# A nanobody against a DUF35 domain-containing protein

The target is a DUF35 domain-containing protein from Micromonosporaceae, possibly a single domain of it. Its binding site spans strands, helices and adjoining loops, mixing aromatic, aliphatic and charged side chains.

Target sequence: MDAGRVWRLYHRGELVGEIDEQSHDFPWTYGRFRPLPGFEPLRPLFVARSAALDADDDETMIRIGDEIRAAVTMTHPDGRPVAEFLLSIEDDEAGFRWHDEPFEDG

Starting nanobody: EVQLVESGGGVVQPGGSLRLSCAASGFTLSNYDMYWYRQAAGIERELIATIGYGGFPDYVDSVKGRFTISRDNSENTMYLQMNSLRAEDTGLYYCARYNPLRREISYWGQGTLVTVSS

The structures are modeled, so every binding effect is a prediction rather than a measurement. Numbering is sequential along each chain. Substituted residues always belong to the binder, and the partners they touch to the target. Each design is made from and compared with the template, the best design so far.

## The strand face and neighboring helices

The first design puts leucine in place of Tyr53, which rests on target Leu86, and glutamine in place of Asn99, which rests on target Leu53. It is predicted to engage the target far less strongly than the starting nanobody. The leucine still meets Leu86, but the glutamine only grazes the helix, so lost packing may contribute.

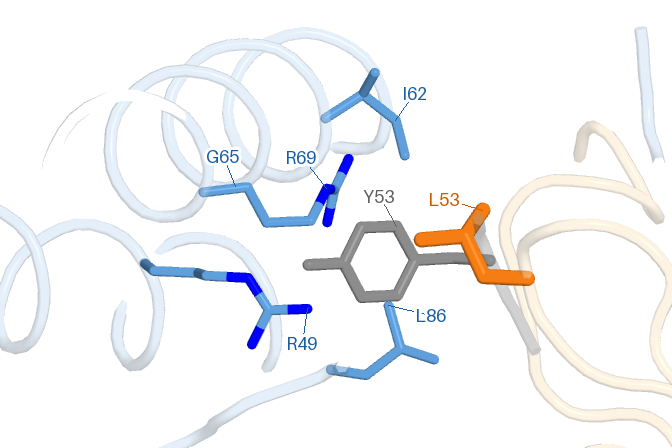
Leucine in place of Tyr53 near target Arg49 and Leu86, with the old side chain gray, the new one orange and target residues blue. Each close-up shows one of several predicted models, with close polar atoms joined by dashes; the text goes by what most predictions agree on, which may be fewer bonds.

Next come arginine in place of Asp33, phenylalanine in place of Tyr53 and leucine in place of Pro57. The originals respectively contact target Trp28 and Arg97, Leu86, and His99 and Phe103. Predicted binding is much weaker. No reliable pose emerges, though turning a salt bridge with Arg97 into repulsion is a plausible cause.

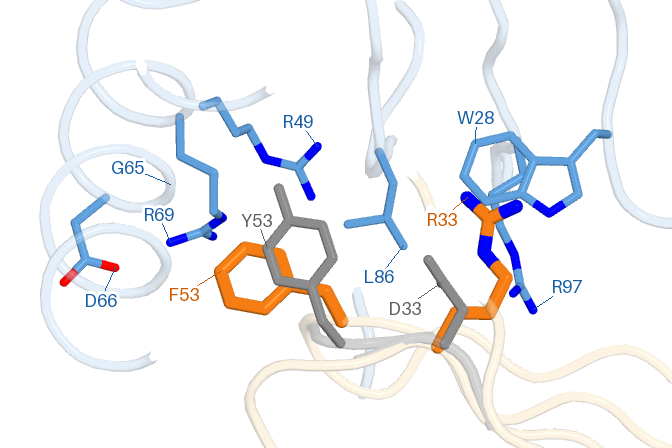
Phenylalanine in place of Tyr53 and arginine in place of Asp33, laid onto the template's pose near target Trp28, Leu86 and Arg97.

Asparagine in place of Thr28 and glutamine in place of Thr50 alter hydrogen-bond partners of target Asp58 and Arg97, respectively. This variant probably binds far worse, by prediction. Its placement is too uncertain for contacts to explain why.

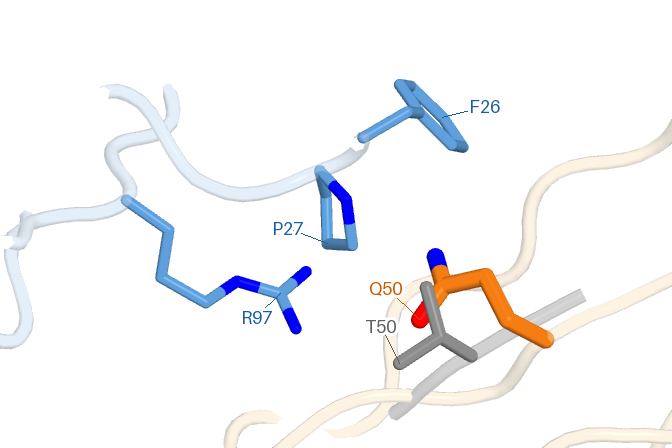
Glutamine in place of Thr50, near target Phe26, Pro27 and Arg97.

Binder Tyr98 lies against target Trp28 and hydrogen-bonds to Tyr30, while binder Tyr107 grazes Asp56. Given leucine in place of Tyr98 and lysine in place of Tyr107, expected binding is greatly diminished. Leucine keeps the Trp28 contact but has no hydroxyl for Tyr30, and lysine finds no lasting partner. Hydrogen bonds lost at target Asp58 and His99 may add to the cost.

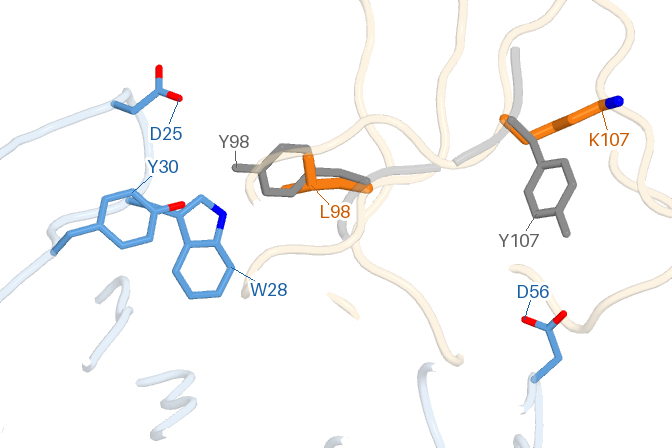
Leucine in place of Tyr98 and lysine in place of Tyr107, near target Trp28, Tyr30 and Asp56.

Leucine in place of Thr28, which hydrogen-bonds to target Asp58, accompanies glutamine in place of Tyr53, which touches Leu86. The variant is predicted to perform better and becomes the template. Leucine packs against Asp58 and keeps the backbone hydrogen bond, while glutamine retains Leu86 and bonds to target Arg49. Binder Asn31 also gains bonds to Asp58. These polar contacts may explain the gain, which neither substitution can claim alone.

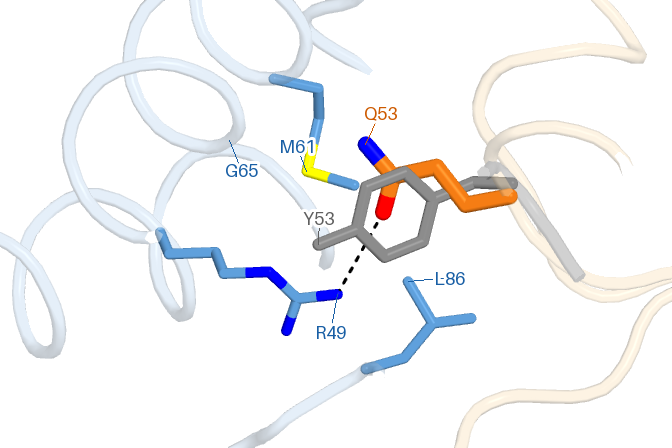
Glutamine in place of Tyr53, near target Arg49, Met61 and Leu86.

## Around target Leu86 and Trp28

Binder Ser30 has no regular partner, Phe56 covers target residues 84–86, 97–99 and Phe103, and the Pro57 backbone bonds to target His99. With glutamate in place of Ser30, methionine in place of Phe56 and isoleucine in place of Pro57, the binder is expected to grip more tightly. All three carry forward. Flexible methionine keeps the strand contacts, and isoleucine the backbone bond. The benefit may be indirect, as binder Tyr32 reaches target Met61 and binder Pro100 bonds to target Tyr30.

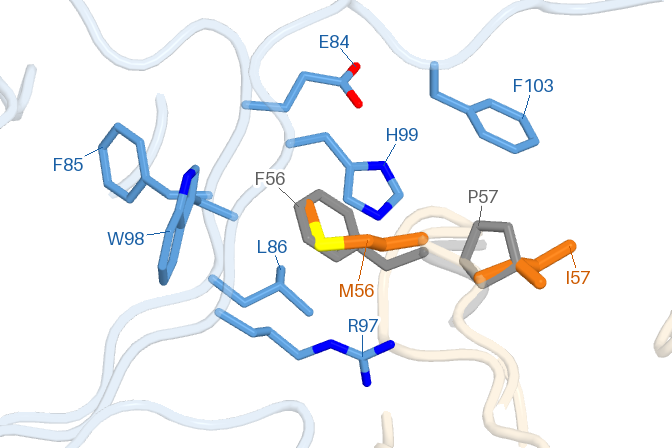
Methionine in place of Phe56 and isoleucine in place of Pro57, near target Leu86, His99 and Phe103.

Alanine in place of Gly52, which skims target Leu86 and Arg97, joins valine in place of Pro100, which contacts Trp28, Tyr30 and Ser88. The modeled variant engages less strongly than the template. Both side chains add packing, but binder Asp33 loses its salt bridge to Arg97, suggesting crowding.

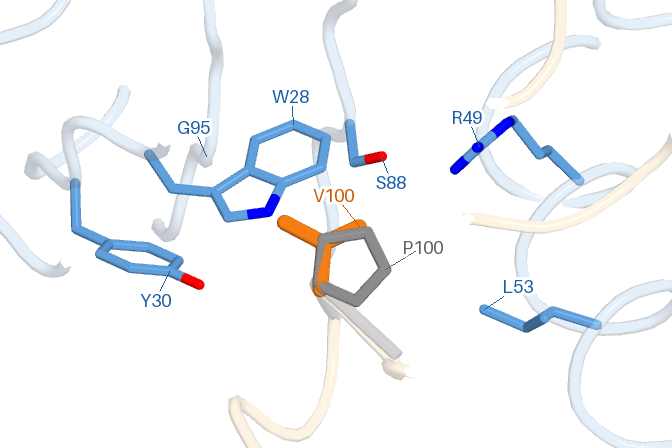
Valine in place of Pro100, near target Trp28, Tyr30 and Ser88.

Binder Asn31 bonds to target Asp58 and touches Met61 and Ile62; binder Leu101 meets Ser50, Leu53 and Ser88. With alanine in place of Asn31 and isoleucine in place of Leu101, predicted binding is stronger, and this design becomes the template. Alanine sits against Asp58 and Ile62, isoleucine additionally reaches Glu90, and binder Gln53 bonds to the Met61 backbone. A closer fit along the helices is a likely reason.

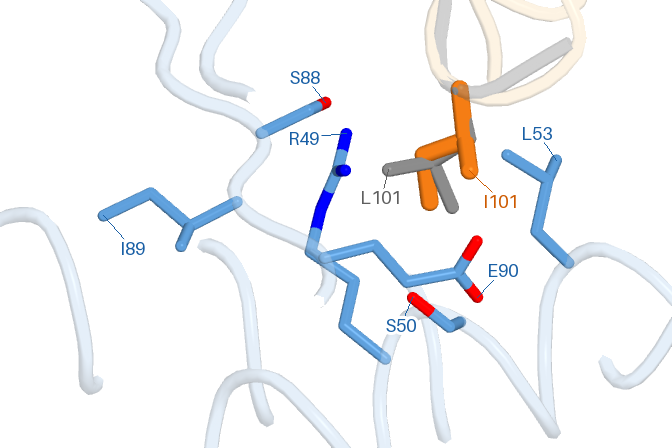
Isoleucine in place of Leu101, near target Ser50, Leu53, Ser88 and Glu90.

The next design has tyrosine in place of Met56, phenylalanine in place of Asn99 and tyrosine in place of Arg102. The originals respectively cover the target's strands, touch Leu53, and form salt bridges with Asp54 and Glu90. The prediction is that it binds much worse. Both bridges vanish and binder Ile101 loses its helix contacts, either of which could be costly.

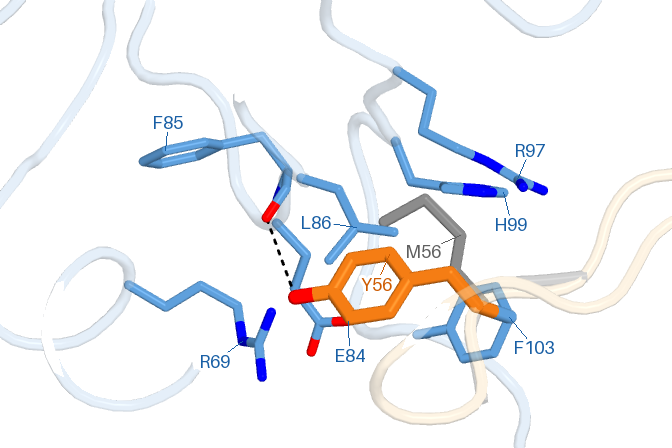
Tyrosine in place of Met56, near target Glu84, Phe85, Leu86 and Phe103.

## Around target Arg97 and His99

Binder Gly52 skims target Leu86 and Arg97, while Ile57 touches Phe103 and bonds to His99. Given valine in place of Gly52 and serine in place of Ile57, expected binding is diminished. Serine gives up Phe103, valine presses on Leu86 and Arg97, and binder Asp33 again loses its salt bridge, consistent with little room at position 52.

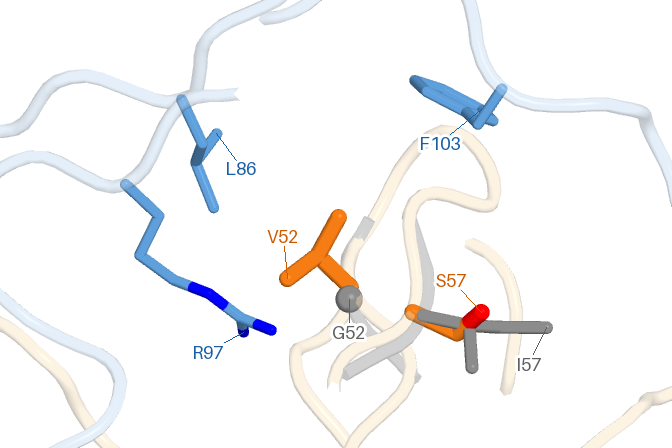
Serine in place of Ile57 and valine in place of Gly52, near target Leu86, Arg97 and Phe103.

Lysine in place of Phe27, which grazes target Asp58, comes with serine in place of strand-covering Met56 and tyrosine in place of the binder's own Asp58. That aspartate pairs with target Arg97, bonds to His99 and touches Phe26 and Pro27. The predicted performance falls below the template's. All three newcomers form hydrogen bonds, which apparently fail to repay the lost salt bridge and methionine packing.

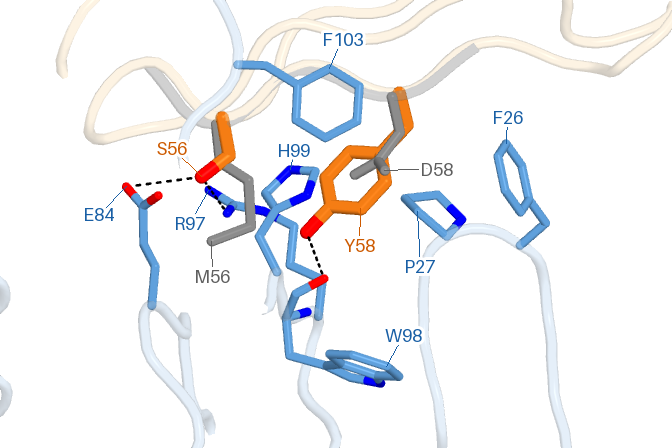
Tyrosine in place of Asp58 and serine in place of Met56, near target Glu84, Arg97 and His99.

Binder Tyr32 lies on target Leu53, Asp58 and Met61, binder Asp58 pairs with Arg97, and binder Arg103 touches Tyr30. With asparagine in place of both Tyr32 and Arg103, and serine in place of Asp58, the expected grip is looser. Each replacement makes a hydrogen bond, but aromatic packing and a salt bridge are gone, probably outweighing these.

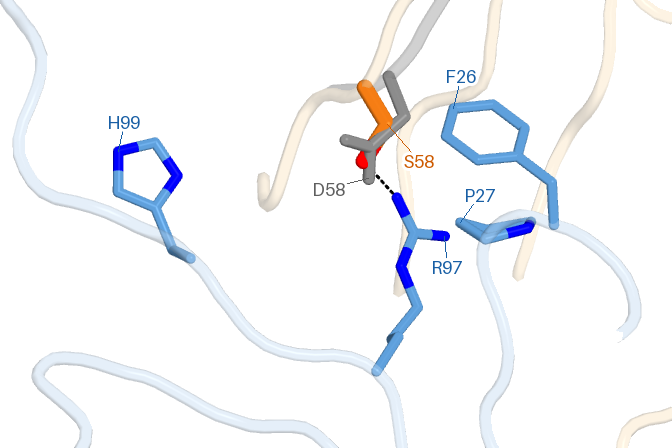
Serine in place of Asp58, near target Phe26, Arg97 and His99.

## Charged patches and nearby loops

Glutamate in place of Gln53, which contacts target Met61 and Leu86, accompanies aspartate in place of Gly55, which brushes Phe103. The variant is predicted to engage about as strongly as the template, which stays. Glutamate forms salt bridges with target Arg49 and Arg69, while aspartate finds no stable partner. The cost of stripping water from charges may offset the bridges.

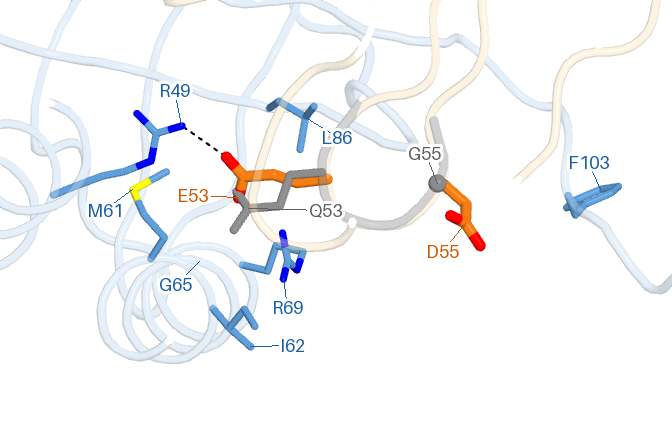
Glutamate in place of Gln53 and aspartate in place of Gly55, near target Arg49, Arg69 and Phe103.

Glutamine in place of Asp33, the salt-bridge partner of target Arg97, joins aspartate in place of Ile101, which packs between helix and strand. Computed binding is about the same, and neither is kept. Glutamine still hydrogen-bonds to Arg97. Aspartate pairs with target Arg49 and bonds to Ser50 and Ser88 but approaches like-charged Glu90, so gains and losses may cancel.

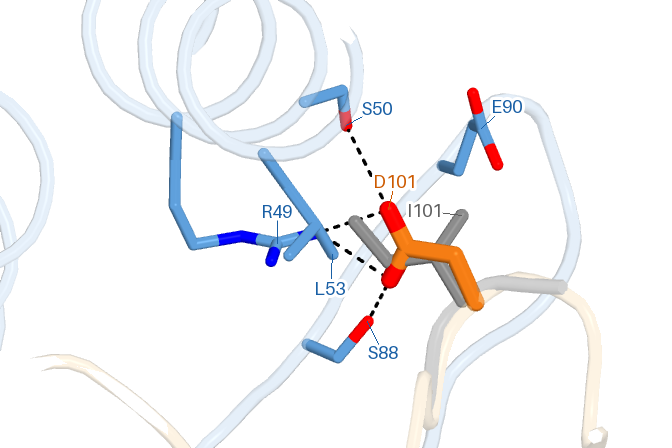
Aspartate in place of Ile101, near target Arg49, Ser50, Ser88 and Glu90.

Histidine in place of Phe27, which grazes target Asp58, comes with valine in place of Thr50, which touches Pro27 and bonds to Arg97. The modeled variant binds about equally, leaving the template unchanged. Histidine remains peripheral, and valine keeps only the packing, suggesting that threonine's shape matters more than its hydroxyl.

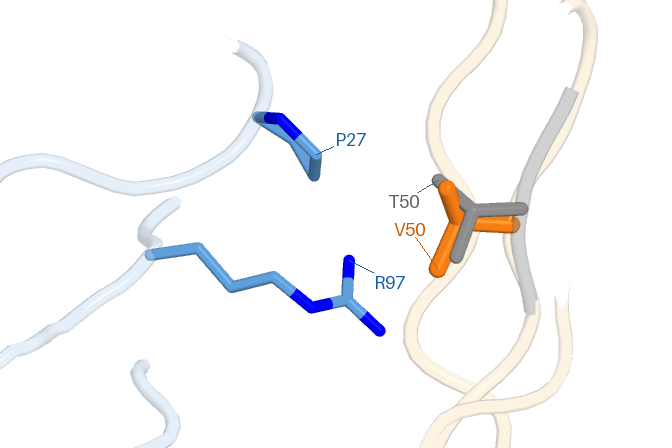
Valine in place of Thr50, near target Pro27 and Arg97.

Given glutamate in place of that same Thr50 and leucine in place of Pro100, which rests on target Trp28, expected binding is diminished. Leucine broadens its contacts and glutamate pairs with Arg97, but binder Asp33 loses that partner. Competition or crowding could be responsible.

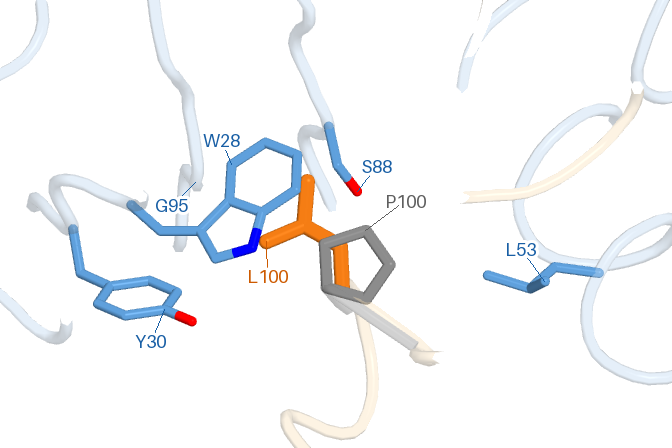
Leucine in place of Pro100, near target Trp28, Tyr30, Ser88 and Gly95.

Alanine in place of Gly55 and threonine in place of Ile57 change two neighbors of target Phe103. Predicted performance is on par with the template, which is retained. Alanine makes no consistent contact. Threonine keeps the backbone bond to His99 and adds a bond to target Asp105, perhaps compensating for lost packing.

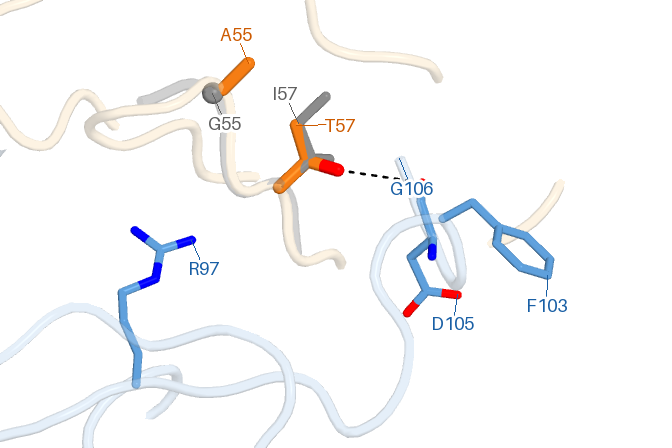
Threonine in place of Ile57 and alanine in place of Gly55, near target Phe103 and Asp105.

Binder Ala31 touches target Asp58 and Ile62, Gly55 brushes Phe103, and Pro100 rests on Trp28. With histidine in place of Ala31, valine in place of Gly55 and glutamine in place of Pro100, the expected grip is far looser. Those contacts persist, but binder Leu28, Glu30 and Gln53 lose helix contacts, suggesting that added bulk shifts the loops.

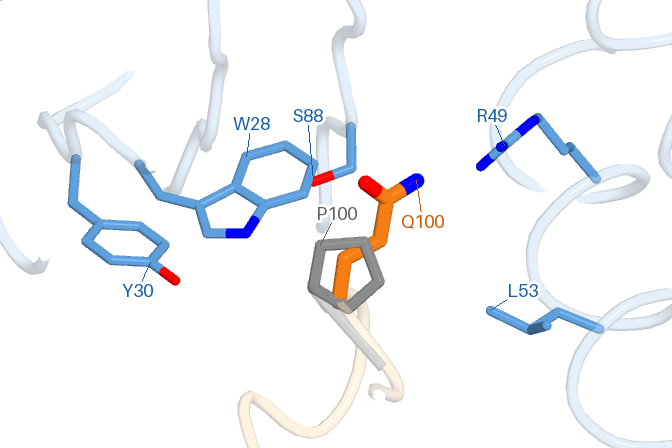
Glutamine in place of Pro100, near target Trp28 and Ser88.

Glutamate goes in place of both Leu28, which contacts target Asp58, and Asp33, which contacts Trp28 and Arg97. The variant is predicted to engage about as strongly as the template and is not adopted. The contacts survive, salt bridge included, and the like charge near Asp58 seems tolerated.

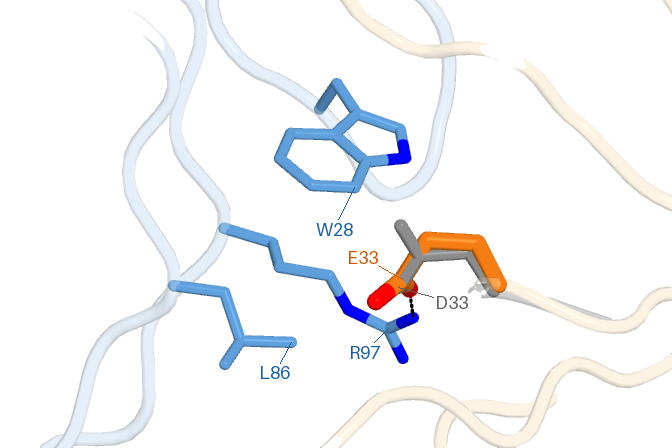
Glutamate in place of Asp33, near target Trp28, Leu86 and Arg97.

## The interface as a whole

The best design carries Leu28, Glu30, Ala31, Gln53, Met56, Ile57 and Ile101. It is predicted to bind far better than the starting nanobody, with a confidently modeled interface.

Final sequence: EVQLVESGGGVVQPGGSLRLSCAASGFLLEAYDMYWYRQAAGIERELIATIGQGGMIDYVDSVKGRFTISRDNSENTMYLQMNSLRAEDTGLYYCARYNPIRREISYWGQGTLVTVSS

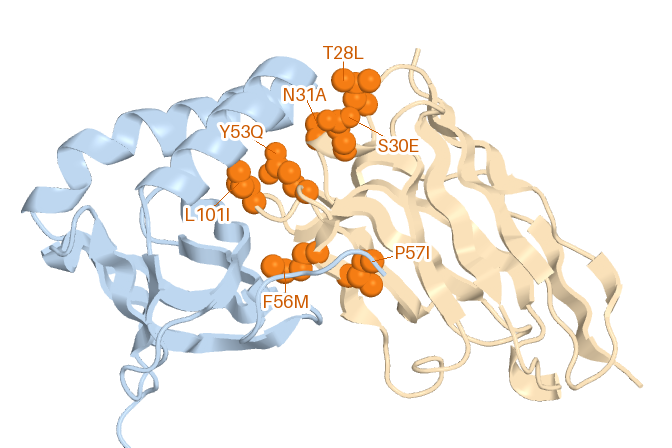
The final complex, with the target pale blue, the binder pale orange and side chains that differ from the start as orange spheres.

Because substitutions come in groups, each preference is an inference. The predictions favor acidic partners for target Arg97 at binder positions 33 and 58, although glutamine appears tolerable at 33. They also favor binder Arg102 opposite target Asp54 and Glu90, and a polar side chain, glutamine or glutamate, at 53.

For packing, they favor binder Leu28, a small Ala31 and an aromatic Tyr32 along the helices, Met56 across the strands, Tyr98 and Pro100 against target Trp28, and Ile101 between helix and strand. Position 57 bonds through its backbone and accepts isoleucine or threonine.

The predictions argue against enlarging binder Thr50, Gly52, Asn99 or Pro100, placing a positive charge at 33, and buying new contacts at the expense of established salt bridges and packing.